Engineer: The target's only tryptophan sits at one end of the site this nanobody covers. The target is a rosid beta-galactosidase, possibly just one domain of it.

Target sequence: MSQSPEVRLSCEHGWHIAAINFASFGTPEGKCGTFTPGNCHADMLTIVKKACIGQDGCSIPISAAKLGDPCPGVVKRFVVEALCSE

Starting nanobody: QVQLVETGGGLVQTGGSLRLSCKASGRTSSIFEMGWFRQAPGKERDFVAKIRWRGGSTTYADSVKGRFTISRDNASNMVYLLMNNLKPEDTAVYYCAASTAVIVAEPLPEDYNYWGQGTQVTVSS

Modelled complex:
């Protein structure tokens, strides 16, 4: 199966995405709840907020070609921390 | 606060099967992923499998692909790990975990902010 970078968020039925607390493509560090961007970081916060806030779900395909590659040759991961609200 | 409770561990022989269960309760509205990690004596906690809380997408560690299946029962807030063709190297304490984040790659233990107490699985030769 292809490992294309992509964010898919989905809240419980009747709930919506109220906040994006962290969003990064790169090598984020720390623990869930206190993530930091690390040395390799494409800031995804604005893009994820625009697509997801107020929606009951969203999906954001992420490509290094479109974002620029913040750290060529490094294995990168996408992490988004979010909050759902009624 | 989310509480996770594992059941279903035990002793089985090589080649046998077990199904682990994890009941999630409390404020689960912002849980996006649940999964299983395991820790053998003297080892670090290792990723086993995860499932997107909604949508059902699954990811497995290479060592368990084809043998383990993670699934979710929407009606009961249960996550299951069906473990087939068990081997002595699968012996570990298995932990259910949940995250308020979505992780596209294989997760680290630090990516998960809620944890169960663990259930022992022992595979005898």
């Amino acid at each position: 199966m292809s490992q294309s970078p992509e964010v898919r968020l989905s809240c419980e039925h009747g709930w919506h995405i109220a906040a994006i607390n962290f969003a990064s493509f790169g090598t984020p560090e720390g623990k869930c709840g206190t993530f930091t961007p690390g040395n390799c970081h494409a800031d995804m916060l604005t893009i994820v907020k625009k697509a997801c806030i107020g929606q009951d779900g969203c999906s954001i395909p992420i490509s290094a070609a479109k974002l620029g590659d913040p750290c060529p040759g490094v294995v990168k991961r996408f992490v988004v921390e979010a909050l759902c609200s009624e | 606060q989310v509480q996770l409770v594992e059941t279903g561990g035990g002793l089985v022989q090589t080649g046998g099967s077990l199904r682990l269960s994890c009941k999630a309760s409390g404020r689960t509205s912002s849980i996006f992923e649940m999964g299983w990690f395991r820790q053998a004596p003297g080892k670090e906690r290792d990723f086993v499998a995860k499932i997107r809380w909604r949508g059902g997408s699954t990811t497995y560690a290479d060592s368990v692909k084809g043998r383990f299946t993670i699934s979710r029962d929407n009606a009961s807030n249960m996550v299951y790990l069906l473990m087939n063709n068990l081997k002595p190297e699968d012996t570990a304490v298995y932990y259910c975990a949940a995250s308020t984040a979505v992780i596209v790659a294989e997760p680290l233990p630090e990516d998960y902010n809620y944890w169960g107490q663990g259930t022992q699985v022992t595979v005898s030769s």

How do they meet?

Analyst: The structures and binding effects all come from a prediction model, so they are presumably sensible estimates, but none is a measurement. With each chain numbered sequentially, the binder's CDR3 residues T100, V102 and V104 pair backbone to backbone with a target strand at A82, V80 and F78. CDR1 rests S29 against that tryptophan, W15, and CDR2 reaches target E12.

Engineer: In CDR1, F32 lies against target L9, A82 and C84. What does F32Y do?

Analyst: The design is predicted to bind far worse, and it has no reliable placement on the target. The mutation adds only a hydroxyl, which suggests that this nonpolar patch lacks room or a hydrogen-bond partner for it.

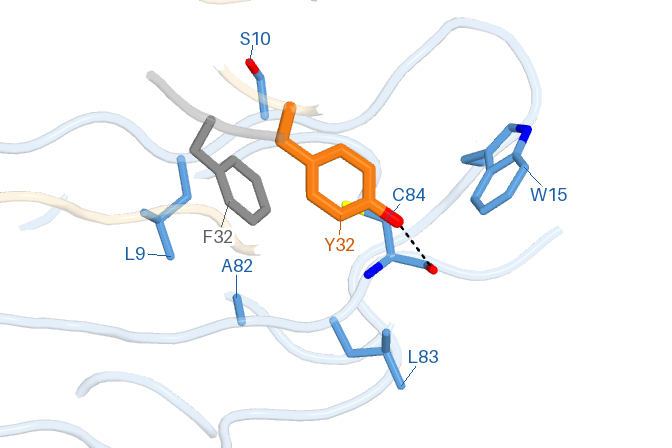
F32Y, with the old side chain gray, the new one orange, and target residues including L9, A82 and C84 blue. In every panel, a dashed line is a polar contact in that particular model; the text goes by what most predictions agree on, which may be fewer bonds.

Engineer: Besides its backbone pairing, binder T100 hydrogen-bonds to target E81. How does T100S fare?

Analyst: It scores above the start and becomes the working design. Serine keeps the pairing with target A82, though the E81 bond is absent here. Binder R52 gains a hydrogen bond to the backbone of target E6, and binder V104 now touches that residue too. Removing a methyl may let the loops settle closer.

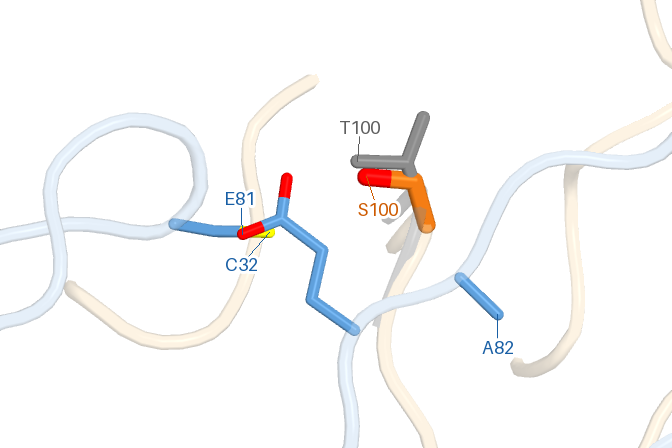
T100S beside target C32, E81 and A82.

Engineer: With that serine paired to target A82, what about S100F?

Analyst: The modelled interaction gets much weaker. The backbone bond survives, so the contacts don't explain the drop, but the ring may be too bulky beside the strand.

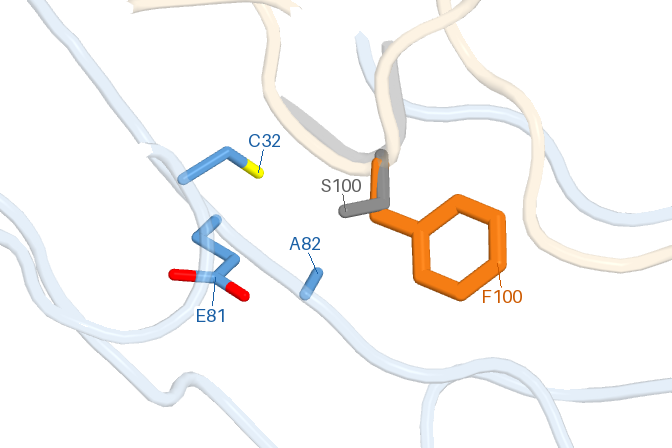
S100F with target C32, E81 and A82.

Engineer: Further along CDR3, I103 rests on target V79. What happens with I103N?

Analyst: The calculation strongly disfavors it. Asparagine still reaches V79, but a polar amide is probably a poor partner for valine. Binder R54 also loses its hydrogen bond to the backbone of target S10.

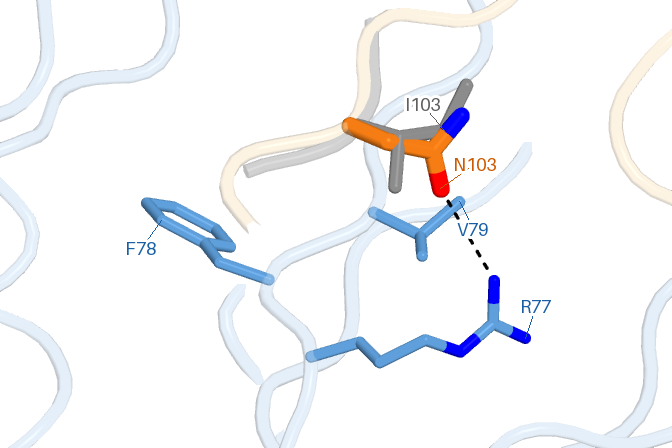
I103N alongside target R77, F78 and V79.

Engineer: Binder A101 sits against target E81. And A101V?

Analyst: It is expected to be a much weaker binder. Valine touches target C32 and F35 as well as E81, while binder S30 leaves target L83 and binder V104 leaves target E6. The extra bulk may lever the nanobody out of position, gaining local contacts at the expense of distant ones.

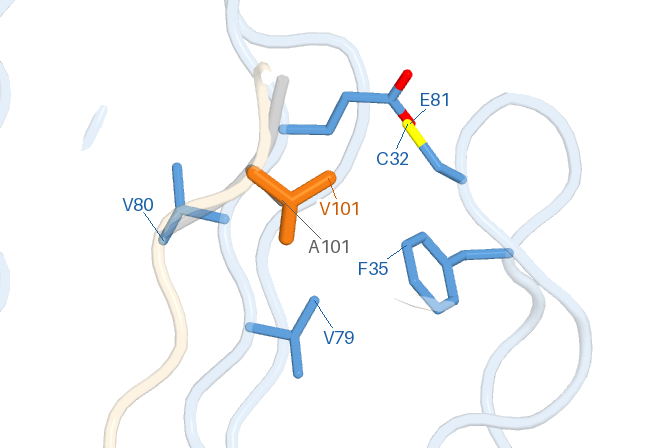
A101V among target C32, F35 and E81.

Engineer: In CDR2, R52 hydrogen-bonds to the backbone of target E6. How does R52Y compare?

Analyst: It scores about level with the working design, so arginine stays. Tyrosine only grazes E6, and binder V104 loses touch with it as well. Those contacts apparently contribute little on their own.

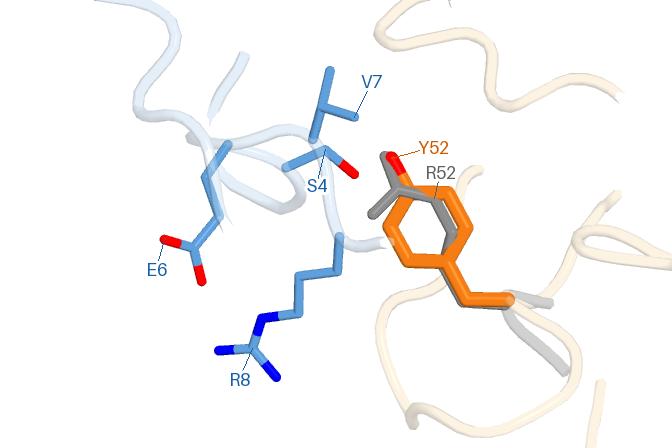
R52Y near target E6, V7 and R8.

Engineer: Back at binder S100 and its backbone bond to target A82, what does S100R do?

Analyst: The design is predicted to bind worse. Arginine forms a salt bridge with target E81, and binder N113 gains a hydrogen bond to the backbone of target C32. However, the A82 pairing goes, as do binder S30's contacts with target L83 and C84. The charge pair likely cannot repay the disruption along the strand.

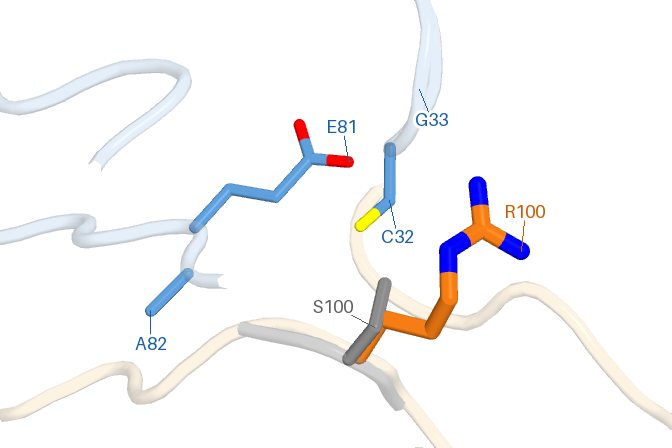
S100R with target C32, G33, E81 and A82.

Engineer: And S100Y, replacing the same serine opposite target A82?

Analyst: It scores far below the working design. No dependable bound arrangement emerges, so there are no contacts to read. As with phenylalanine, crowding by the ring is a plausible cause.

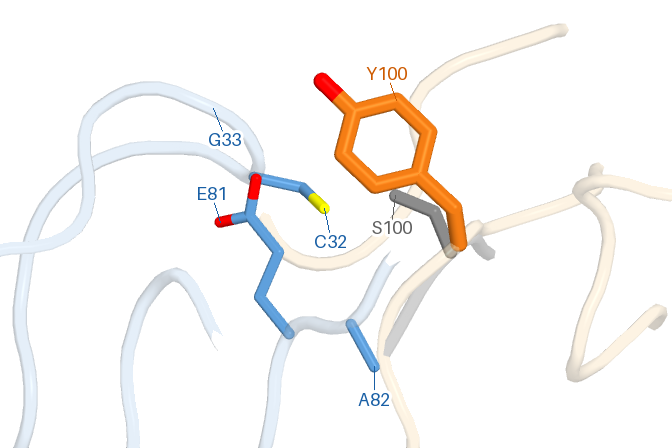
S100Y beside target C32, G33, E81 and A82.

Engineer: S100G removes the side chain from that partner of target A82. What follows?

Analyst: The modelled interaction becomes far weaker. The A82 bond holds, but binder S30 again loses target L83 and C84. Glycine may leave the loop too flexible. Taken together, the variants suggest that this position needs a side chain, but a small one.

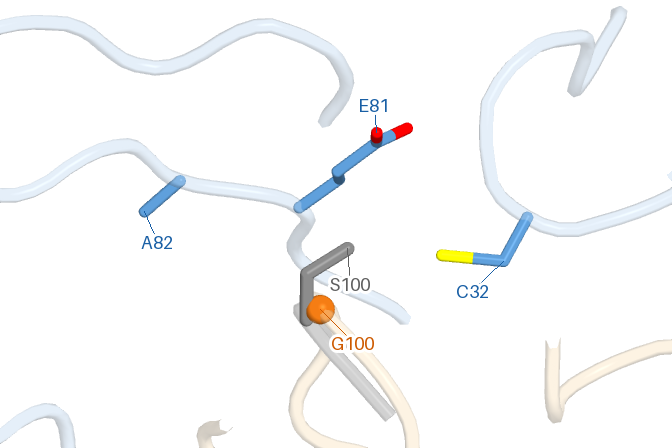
S100G near target C32, E81 and A82.

Engineer: What about F32N, where the binder's ring meets target L9, A82 and C84?

Analyst: A much weaker binder is expected, and its position on the target is uncertain. Both a smaller polar residue and the slightly larger tyrosine are disfavored, so the patch seems to need a wholly nonpolar group that fits closely.

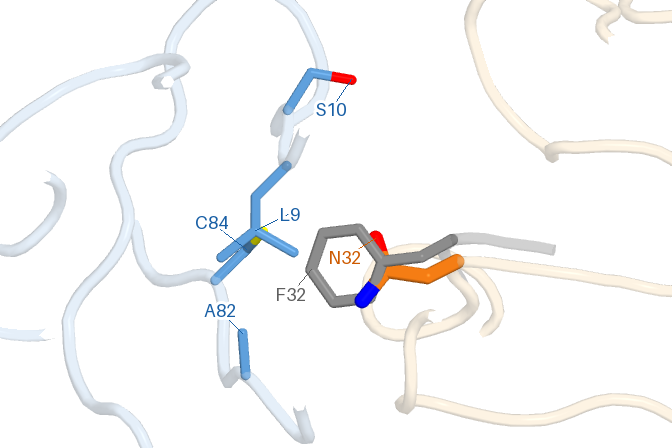
F32N facing target L9, S10, A82 and C84.

Engineer: Binder R52 still bonds to the backbone of target E6. How does R52N turn out?

Analyst: It is predicted to bind better, making T100S+R52N the working design. Asparagine hydrogen-bonds to the backbone of target R8 instead. A short, neutral amide may reach this strand more easily than arginine or tyrosine does.

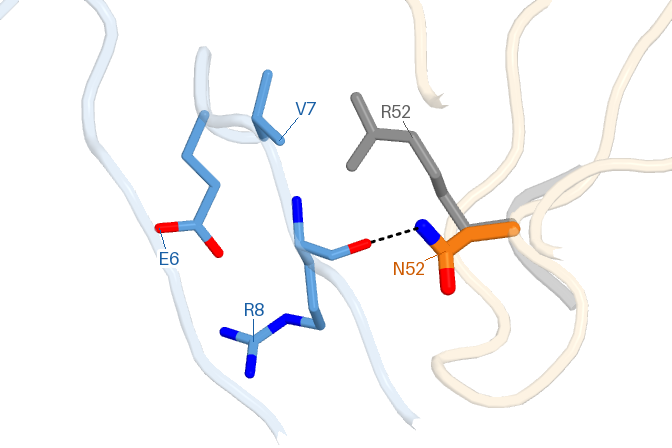
R52N beside target E6, V7 and R8.

Engineer: Given that bond to target R8, what does N52G do?

Analyst: Predicted binding is essentially unchanged, and asparagine is kept. Glycine makes no lasting target contact, and binder S30 loses target L83 and C84. The R8 bond therefore may not explain asparagine's advantage. Shedding a large side chain could matter more, which also fits tyrosine's tie with arginine.

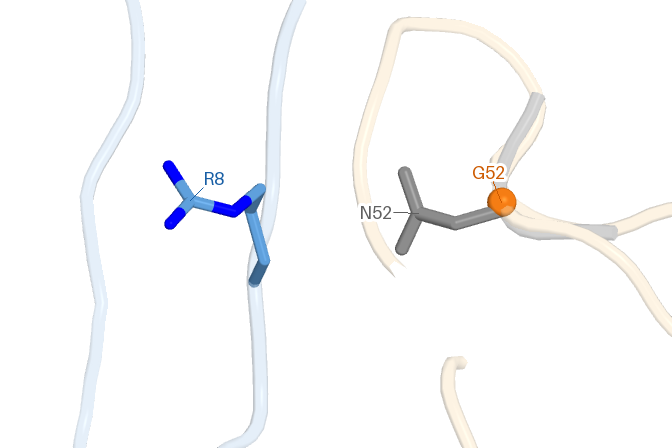
N52G with target R8.

Engineer: In CDR3, S99 only brushes target C32. What happens with S99K?

Analyst: It is heavily disfavored by the calculation, which settles on no trustworthy complex. A long, charged side chain may crowd the interface or distort CDR3. A residue with little target contact is not necessarily free to change.

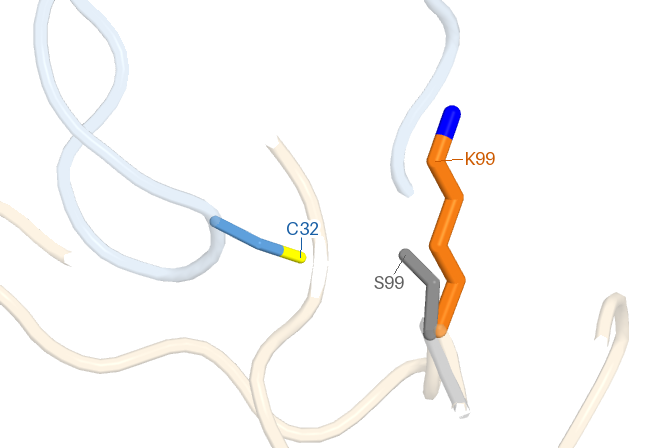
S99K, laid onto the earlier design's pose, near target C32.

Engineer: E106, also in CDR3, makes glancing contact with target R77. And E106D?

Analyst: The modelled interaction gets stronger, and the mutation joins the working design. Aspartate's contact with R77 is just as faint, so the contacts offer no explanation. Perhaps the shorter side chain suits the loop's shape while preserving its charge.

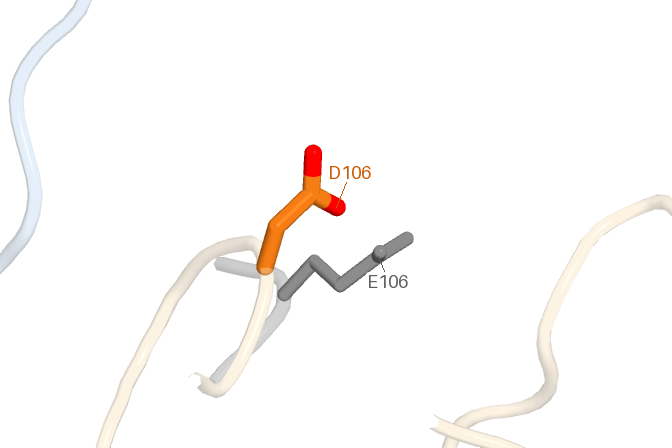
E106D, with no target residue close enough to be drawn.

Engineer: In CDR2, R54 lies along target S10, C11 and E12, forming a salt bridge with E12. What does R54N give?

Analyst: It scores below the working design. Asparagine touches S10 and hydrogen-bonds to its backbone, but no longer reaches C11 or E12. Binder N52 loses target R8 and binder V104 loses target E6, although binder D106 settles against target R77. The missing salt bridge is a likely cost.

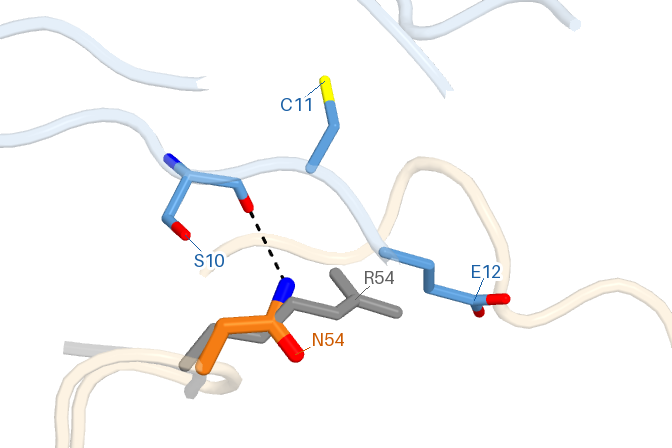
R54N alongside target S10, C11 and E12.

Engineer: Late in CDR3, N113 rests against target C32. How does N113W do?

Analyst: It is predicted to bind much worse. Tryptophan keeps the C32 contact, and binder A101 gains one with target F35. The contacts don't account for the result, though accommodating the large ring might strain the loop.

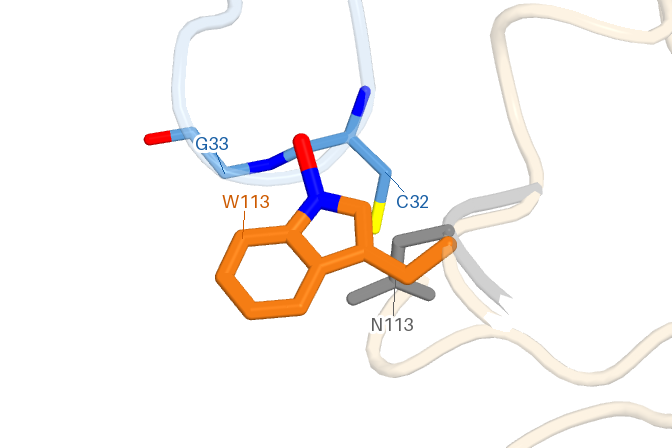
N113W next to target C32 and G33.

Engineer: What about I103V, where the binder's isoleucine meets target V79?

Analyst: The calculation has no clear preference, so isoleucine stays. Valine keeps the V79 contact, and binder D106 comes to rest on target R77. Set beside I103N, this suggests that nonpolar character matters more here than exact length.

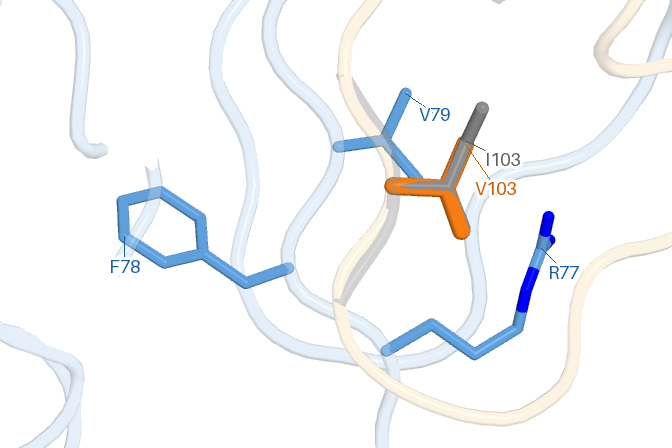
I103V with target R77, F78 and V79.

Engineer: Which design comes out best overall?

Analyst: T100S+R52N+E106D, which is expected to be a far stronger binder than the start. Its interface is confidently predicted, and in this complex binder S100 does hydrogen-bond to target E81.

Final sequence: QVQLVETGGGLVQTGGSLRLSCKASGRTSSIFEMGWFRQAPGKERDFVAKINWRGGSTTYADSVKGRFTISRDNASNMVYLLMNNLKPEDTAVYYCAASSAVIVADPLPEDYNYWGQGTQVTVSS

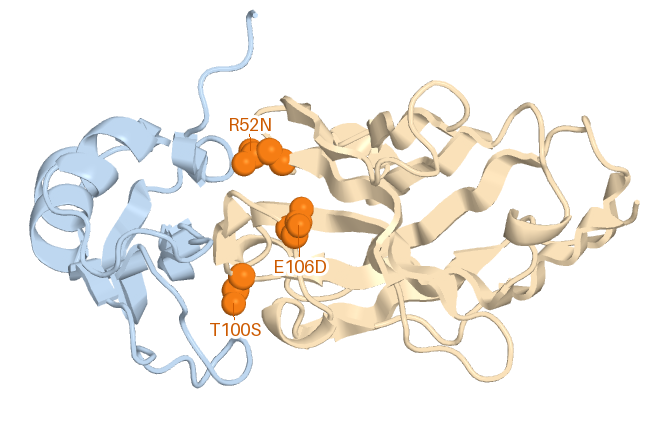
The whole final complex, with the target pale blue, the binder pale orange and the side chains that differ from the start as orange spheres.

Engineer: So what does this target want from a binder?

Analyst: The predictions favor a CDR3 that pairs with the target strand through binder positions 100, 102 and 104. Serine does best among the residues tried at 100, alanine is preferred to valine at 101, and either isoleucine or valine suits 103. Binder D111's salt bridge to target R77 and binder E110's backbone bond to target C32 are present in both the starting and final designs, though no mutation tests them.

Around that core, the predictions favor a binder with phenylalanine at 32 for the nonpolar patch, arginine at 54 for target E12, a small residue such as asparagine or glycine at 52, and aspartate over glutamate at 106. They disfavor polar groups at binder positions 32 and 103, glycine at 100, and added bulk at 99, 100, 101 or 113, even when the larger side chain brings new contacts.